Side-chain replacements in an antibody Fv modelled against a DUF6948 protein

The target was a DUF6948 domain-containing protein from Xanthomonadales, with this sequence: MTAKKTASRPVIVCTEHRGVFFGYADDTSGNTIKLERARMAIRFGTTRGLVELAETGPTSSSKVSARADVDIRKVTAVFEVTPAAVEKWENA

The starting Fv, numbered sequentially along each chain, was: VH: DVQLQESGPSLVKPSQTLSLTCSVTGDSITDGEYSWIRKFPGNRLEYMGFVVYEEFTSYNPSLKSRISITRDTSKNQYYLDLNSVTTEDTATYYCANNNTGYWGQGTLVTVSA VL: DIVLTQSPATLSVTPGNSVSLSCRASQSVGRNLHWYQQKSHESPRLLIKYASQLVSGIPSRFSGSGSGTDFTLSINSVETEDFGMYFCQQDFSAPLTFGGGTKLEIK

Backbone model:
Amino acid sequence: MTAKKTASRPVIVCTEHRGVFFGYADDTSGNTIKLERARMAIRFGTTRGLVELAETGPTSSSKVSARADVDIRKVTAVFEVTPAAVEKWENA
Amino acid sequence: DVQLQESGPSLVKPSQTLSLTCSVTGDSITDGEYSWIRKFPGNRLEYMGFVVYEEFTSYNPSLKSRISITRDTSKNQYYLDLNSVTTEDTATYYCANNNTGYWGQGTLVTVSA
Amino acid sequence: DIVLTQSPATLSVTPGNSVSLSCRASQSVGRNLHWYQQKSHESPRLLIKYASQLVSGIPSRFSGSGSGTDFTLSINSVETEDFGMYFCQQDFSAPLTFGGGTKLEIK
């Protein structure tokens, strides 16, 4: 039985409808990604947009959702998230 | 200031669908996380679920097969549908903005034959 | 589900005395723990957000502390208007959950 996954990694997942989601995934290869503890960027609160969310994370002007496990459909992009940005997302 | 108001029936028969509307003023419902919460007799509160984006909704697992939360951004309203109700669903139902902590006034819904 | 356990269930206090209300989470919620007050026939009112941030318009006799799993709401010099129910609530992860509440009543 291999249900436990210890290698989930932090990512930002973008969708066709301009959704931007931070969360943890172990498989990002498809058009649908199972994202654990996902948080949606309701308001970016950034001056450089999406790239800033992946590089340095949300700011005091950002608005993010509560965490939920979700299947994100119609994925258009996946971004790796820096450790500094992860800290900001987790403390937002 | 954000204001929320619940509307809908106060009496629903068992096995029917409970349908409630939350009307929001003072902010756009696209700019927040909006939820339904109910209070049972005996002061127990239960988060039923929330919506942020039509594809990003989260439902309490205890309700997952019966609950739907949707919204209409043109009316600045969001909705609760709870299917197959029983007398155990009798509660005061609130809509709330999770970001500001503002709640509506609440509406008592009684489920009885 | 993250379970929030509030204690005591009922707290009797003479006005003017100070009290502390406890909320314990079954797993860490960081600082995503909020406190609400609900008086009879009213909707819940947010008092403290993010464990310790006093909401604008709430009297300074209310304060919150804690992080992770252990949280406290303190009321210095309880006033008669403070009697009612107090709930903690977490929004760290879905499903969002409330504690069972503490009833603050006059001794």

Nothing here was measured in an experiment; all structures and binding effects were computational predictions.

1. We begin in CDR-L3, with light-chain Ala94Asn. The alanine rested against target Ala68, and its backbone was hydrogen-bonded to that of target Arg67. This replacement was predicted to be deleterious. Asparagine lost those contacts and only grazed target Asp69, while the whole Fv shifted, taking heavy-chain Tyr53 away from target His17. Such a close backbone approach probably left little room for a larger, polar side chain.

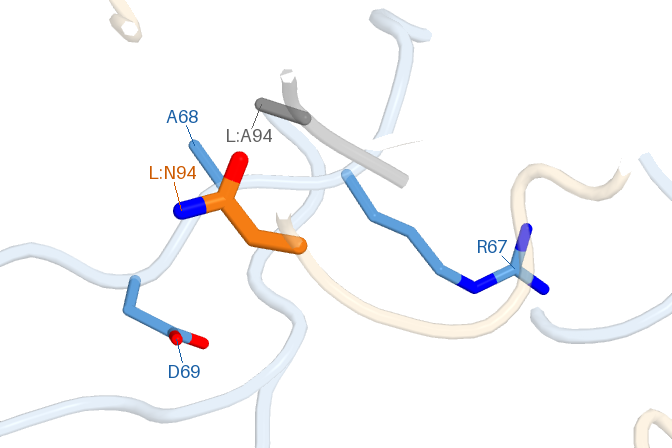
Light-chain Ala94Asn is shown with target Arg67, Ala68 and Asp69, the old side chain in gray, the new one in orange and the target residues in blue. Only one of the repeated predictions is pictured each time, with dashes for its possible hydrogen bonds; only those that persist from model to model count as bonds in the text.

2. In the same loop came light-chain Phe92Tyr. Phenylalanine lay against target Arg67 and hydrogen-bonded to it through its own backbone. The change was predicted to be neutral, so the starting design remained the template. Tyrosine lacked the hydrogen bond in this model but stayed against the arginine, suggesting that the ring mattered more than the added hydroxyl.

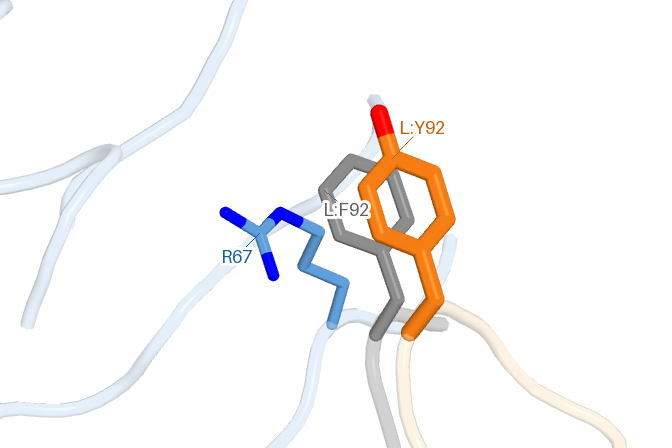
Light-chain Phe92Tyr is shown with target Arg67.

3. Next was heavy-chain Glu33Gln, in CDR-H1, where glutamate formed a hydrogen bond to the backbone of target Ala66. The modelled interaction got stronger, and this variant became the template. Glutamine kept the bond, although heavy-chain Phe56 lost touch with target Ala38. The contacts did not explain the gain, but a neutral amide may have been cheaper to bury than a carboxylate.

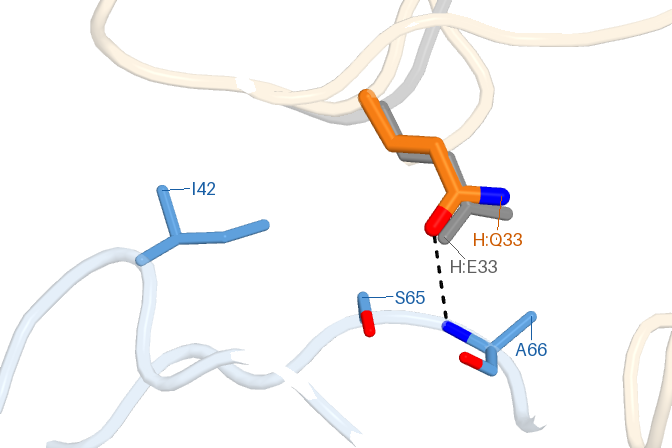
Heavy-chain Glu33Gln is shown with target Ile42, Ser65 and Ala66.

4. Heavy-chain Phe56Tyr took us to CDR-H2. Here phenylalanine sat in a largely nonpolar patch formed by target Phe21, Met40, Ser65, Ala68 and Val70. The variant was predicted to bind much worse and was dropped. Tyrosine still reached Phe21, Met40 and Val70, but no longer Ser65 or Ala68. Its hydroxyl, which found no hydrogen-bond partner on the target, probably kept the ring from seating fully.

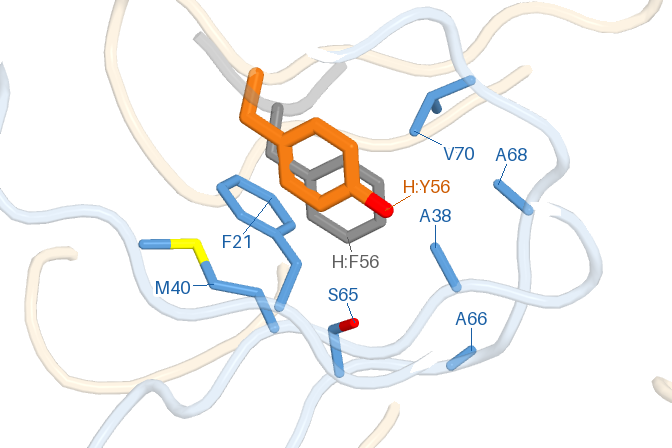
Heavy-chain Phe56Tyr is shown with target Phe21, Met40, Ser65, Ala68 and Val70.

5. Light-chain Phe92Tyr was then tried on the template carrying heavy-chain Gln33. The phenylalanine engaged target Arg67 through both side-chain contact and backbone hydrogen bonding. Computed binding was essentially unchanged, and phenylalanine stayed. This time tyrosine preserved all of those interactions, as one might expect from rings that present much the same flat face.

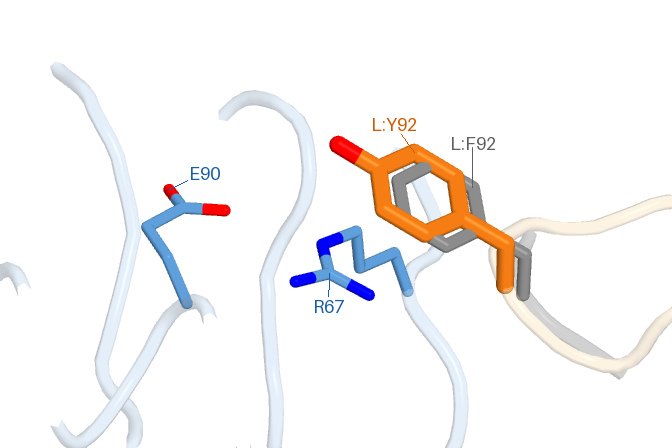
Light-chain Phe92Tyr is shown with target Arg67 and Glu90.

6. One position along was light-chain Ser93Ile. The serine made only glancing contact with target Arg67. This replacement was computed to be favorable and entered the template. Isoleucine settled against the arginine, turning a marginal contact into a real one. Arginine has a hydrocarbon stem beneath its charged tip, and the larger, nonpolar side chain plausibly covered more of it.

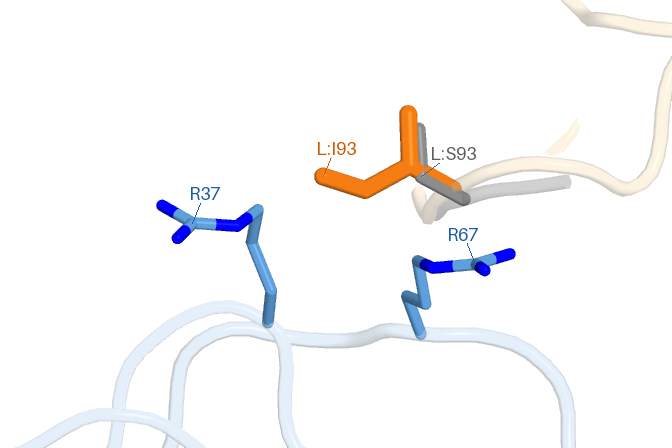
Light-chain Ser93Ile is shown with target Arg37 and Arg67.

7. In CDR-L1, light-chain Asn32Tyr replaced a residue that had no consistent contact with the target. It was predicted to be beneficial and was carried forward. Tyrosine hydrogen-bonded to target Arg39 and to the backbone of target Glu90 and Ala92, and also leaned on Ala92. Elsewhere, light-chain Arg31 gained a hydrogen bond to the backbone of target Asn91, and heavy-chain Tyr53 made contact with target His17. The longer side chain apparently bridged a gap, bringing the target's C-terminal end into the interface.

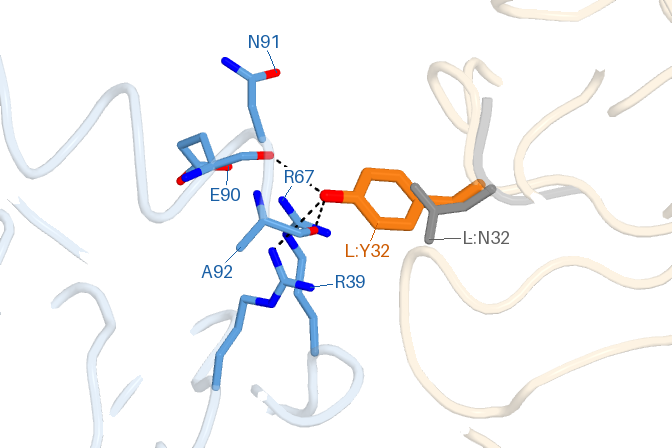
Light-chain Asn32Tyr is shown with target Arg39, Glu90, Asn91 and Ala92.

8. We return to CDR-L3 with light-chain Phe92Thr, where the ring lay against target Arg67 and the backbone hydrogen-bonded to it. The modelled interaction became far weaker, and the template stood. Threonine only brushed target Arg37 and Arg67. Light-chain Arg31 lost its bond to target Asn91, and heavy-chain Tyr53 left target His17 for the backbone of target Ile42. A short, branched side chain likely could not supply the aromatic face that steadied this part of the interface.

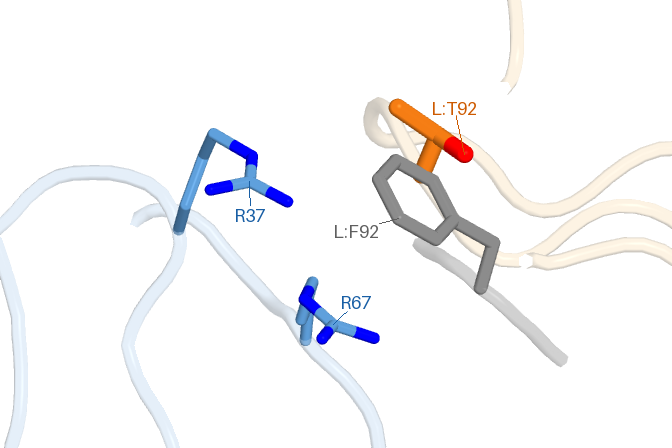
Light-chain Phe92Thr is shown with target Arg37 and Arg67.

9. Heavy-chain Asp31Asn altered a CDR-H1 residue whose backbone hydrogen-bonded to target Lys63. The predicted effect was neutral, and aspartate was retained. Asparagine made the same bond, presumably because a backbone interaction depends little on the side chain. Nearby, heavy-chain Tyr53 gained contacts with target Thr15 and Phe21, while heavy-chain Glu55 lost one with target His17.

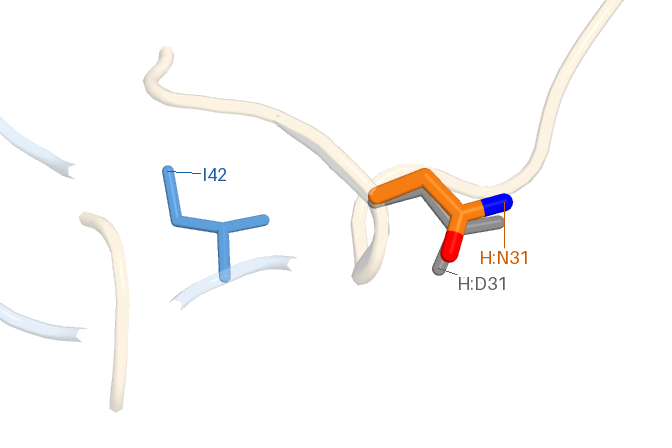
Heavy-chain Asp31Asn is shown with target Ile42.

10. Light-chain Phe92Arg put a positive charge in place of the phenylalanine that touched and hydrogen-bonded to target Arg67. It was computed to be strongly unfavorable and was discarded. The variant could not be placed reliably on the target, so no new contacts could be assigned. Loss of the ring and repulsion from Arg67 were plausible causes, though neither could be confirmed.

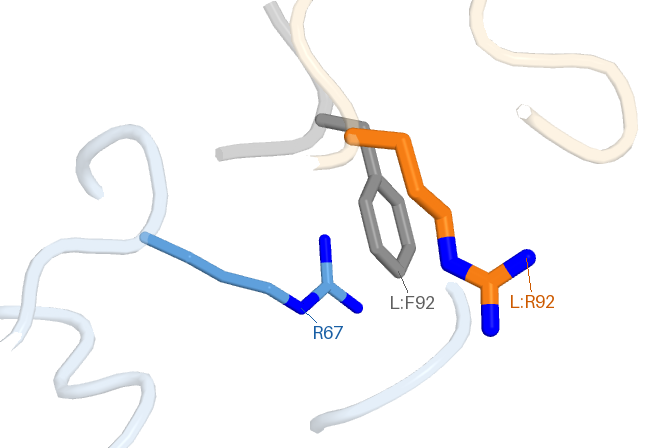
Light-chain Phe92Arg is shown with target Arg67, with the variant laid onto the template's pose.

11. Back in CDR-H2 came heavy-chain Tyr53Ser. Tyrosine touched target His17 and Met40 and hydrogen-bonded to the His17 backbone. The variant was predicted to bind better, and it became the template. Serine kept only the Met40 contact, but heavy-chain Glu55 now met target Thr15 and hydrogen-bonded to it, and heavy-chain Phe50 regained contact with target Ala66. Removing bulk seemed to let the neighbors fit more closely, outweighing what the tyrosine had supplied.

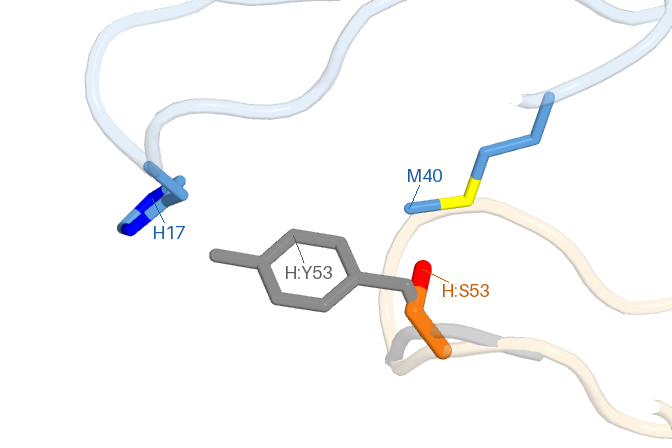
Heavy-chain Tyr53Ser is shown with target His17 and Met40.

12. Light-chain Asp91Leu changed a CDR-L3 residue at the very edge of contact with target Ala66. The modelled interaction was neither stronger nor weaker, and the replacement was not kept. Leucine was just as peripheral. Light-chain Leu96 gained a contact with Ala66 as heavy-chain Phe50 lost one, an exchange that may have cancelled out.

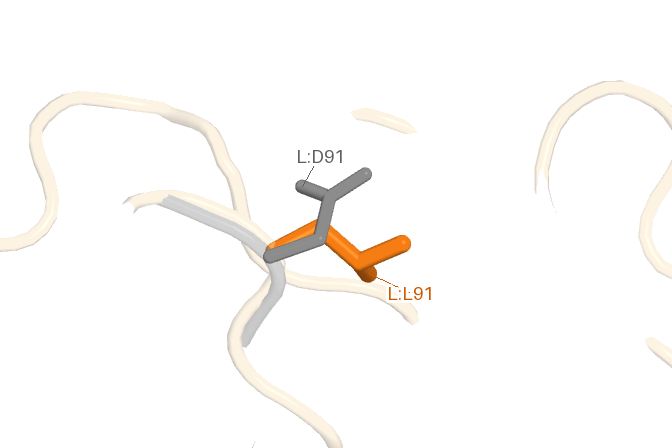
Light-chain Asp91Leu is shown, with no target residue close enough to be drawn.

13. Light-chain Phe92Tyr came up again, now with light-chain Tyr32 and Ile93 and heavy-chain Ser53 also in place. Phenylalanine still held target Arg67 by side-chain contact and a backbone hydrogen bond. The replacement was predicted to be neutral, leaving the template as it was. Tyrosine kept those interactions and added backbone-to-backbone bonding, while heavy-chain Phe50 slipped off target Ala66. Either aromatic ring evidently suited the arginine.

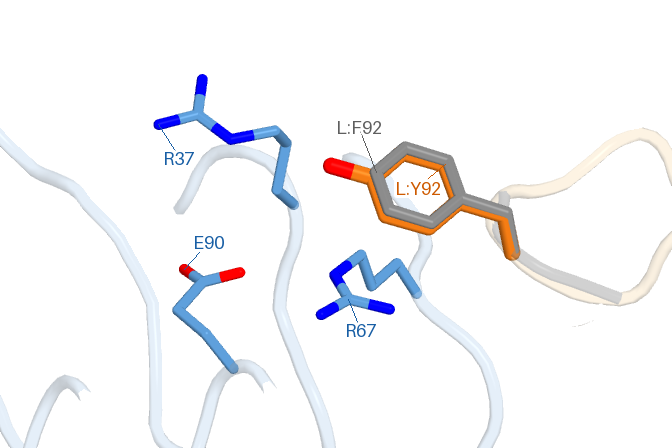
Light-chain Phe92Tyr is shown with target Arg37, Arg67 and Glu90.

14. We move to CDR-H3 and heavy-chain Asn99Tyr. The asparagine rested against target Lys63. Predicted binding stayed about level, so asparagine remained. Tyrosine kept the Lys63 contact, reached target Ile42, and hydrogen-bonded to the backbone of target Val64 and Ser65. Why these extra contacts brought no computed gain was unclear; the cost of stripping water from the polar groups may have offset them.

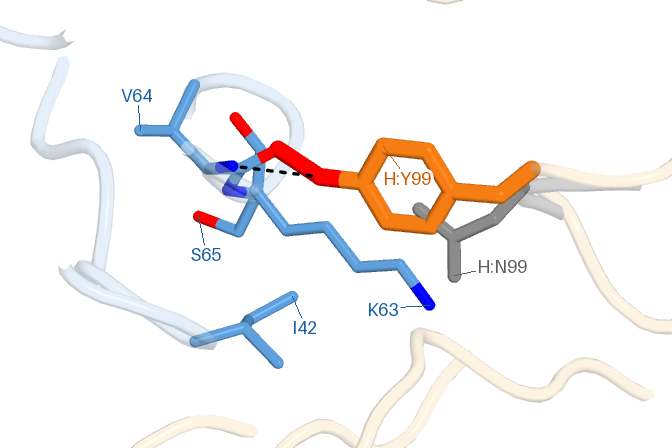
Heavy-chain Asn99Tyr is shown with target Ile42, Lys63, Val64 and Ser65.

15. At the same position, heavy-chain Asn99Leu exchanged the amide beside target Lys63 for a hydrocarbon of similar size. It was computed to make little difference and was set aside. Leucine also lay against the lysine, while heavy-chain Phe50 lost its contact with target Ala66. The site appeared tolerant, accepting amide, aromatic and aliphatic side chains about equally.

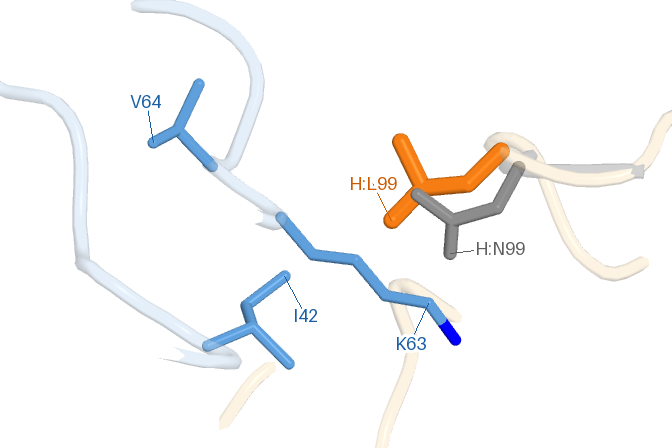
Heavy-chain Asn99Leu is shown with target Ile42, Lys63 and Val64.

16. Its neighbor was changed in heavy-chain Thr100Asp. Threonine had no persistent contact with the target. The prediction was neutral, and the template kept its threonine. Aspartate came only marginally within reach of target Lys63 and formed no salt bridge. The opposite charges were probably too distant or too exposed to water to contribute much.

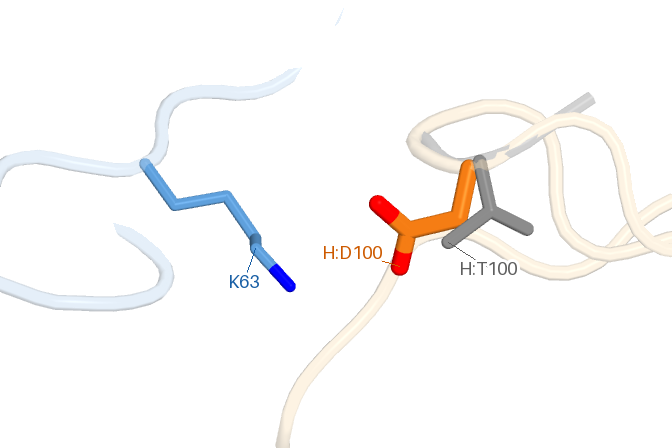
Heavy-chain Thr100Asp is shown with target Lys63.

17. Heavy-chain Ser53Leu enlarged the CDR-H2 residue that touched target Met40. This was predicted to be deleterious, and serine stayed. Leucine still touched Met40 but gained no new partner, and heavy-chain Phe56 lost contact with target Ala38. Since serine had also outperformed tyrosine, the likely lesson was that bulk here disturbed the fit of nearby residues, even when it was nonpolar and next to a methionine.

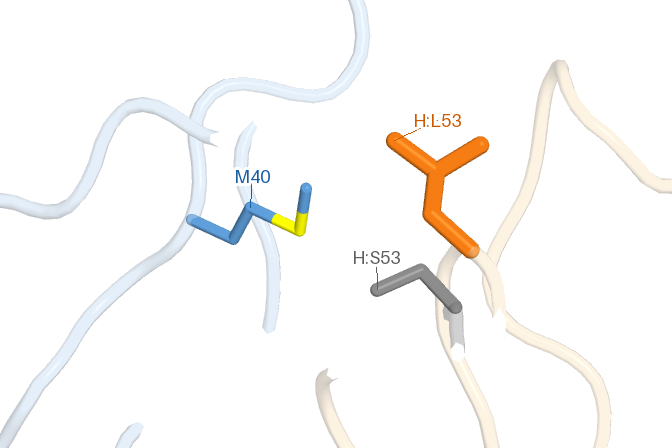
Heavy-chain Ser53Leu is shown with target Met40.

The best design overall was variant 11, which combined heavy-chain Glu33Gln and Tyr53Ser with light-chain Asn32Tyr and Ser93Ile. It was predicted to bind far better than the starting Fv, and its interface was modelled with confidence.

Its sequence was: VH: DVQLQESGPSLVKPSQTLSLTCSVTGDSITDGQYSWIRKFPGNRLEYMGFVVSEEFTSYNPSLKSRISITRDTSKNQYYLDLNSVTTEDTATYYCANNNTGYWGQGTLVTVSA VL: DIVLTQSPATLSVTPGNSVSLSCRASQSVGRYLHWYQQKSHESPRLLIKYASQLVSGIPSRFSGSGSGTDFTLSINSVETEDFGMYFCQQDFIAPLTFGGGTKLEIK

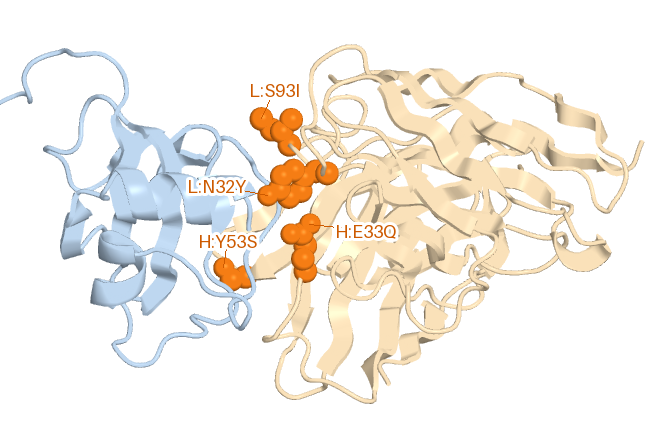
The whole final complex is shown with the target in pale blue, the Fv in pale orange and the side chains that differ from the start as orange spheres.

So what did this target want from a binder? On the heavy-chain side, the predictions favored Phe56 in the nonpolar patch around target Phe21, Met40 and Val70, with Val52 and Phe50 alongside. They favored a small serine at heavy-chain 53, leaving Glu55 to hydrogen-bond to target Thr15, and a neutral glutamine at heavy-chain 33, facing the backbone of target Ala66.

On the light-chain side, they favored surrounding target Arg67 with an aromatic ring at 92, a nonpolar isoleucine at 93 and a small alanine at 94 that allowed backbone pairing. They also favored tyrosine at light-chain 32, long enough to hydrogen-bond to target Arg39 and the target's C-terminal end.

The replacements tried at heavy-chain 31, 99 and 100 and light-chain 91 made little computed difference, even when they added contacts. The things to avoid, by these predictions, were a hydroxyl on the ring at heavy-chain 56, bulk at heavy-chain 53, a larger polar residue at light-chain 94, and trading the ring at light-chain 92 for a short or positively charged side chain.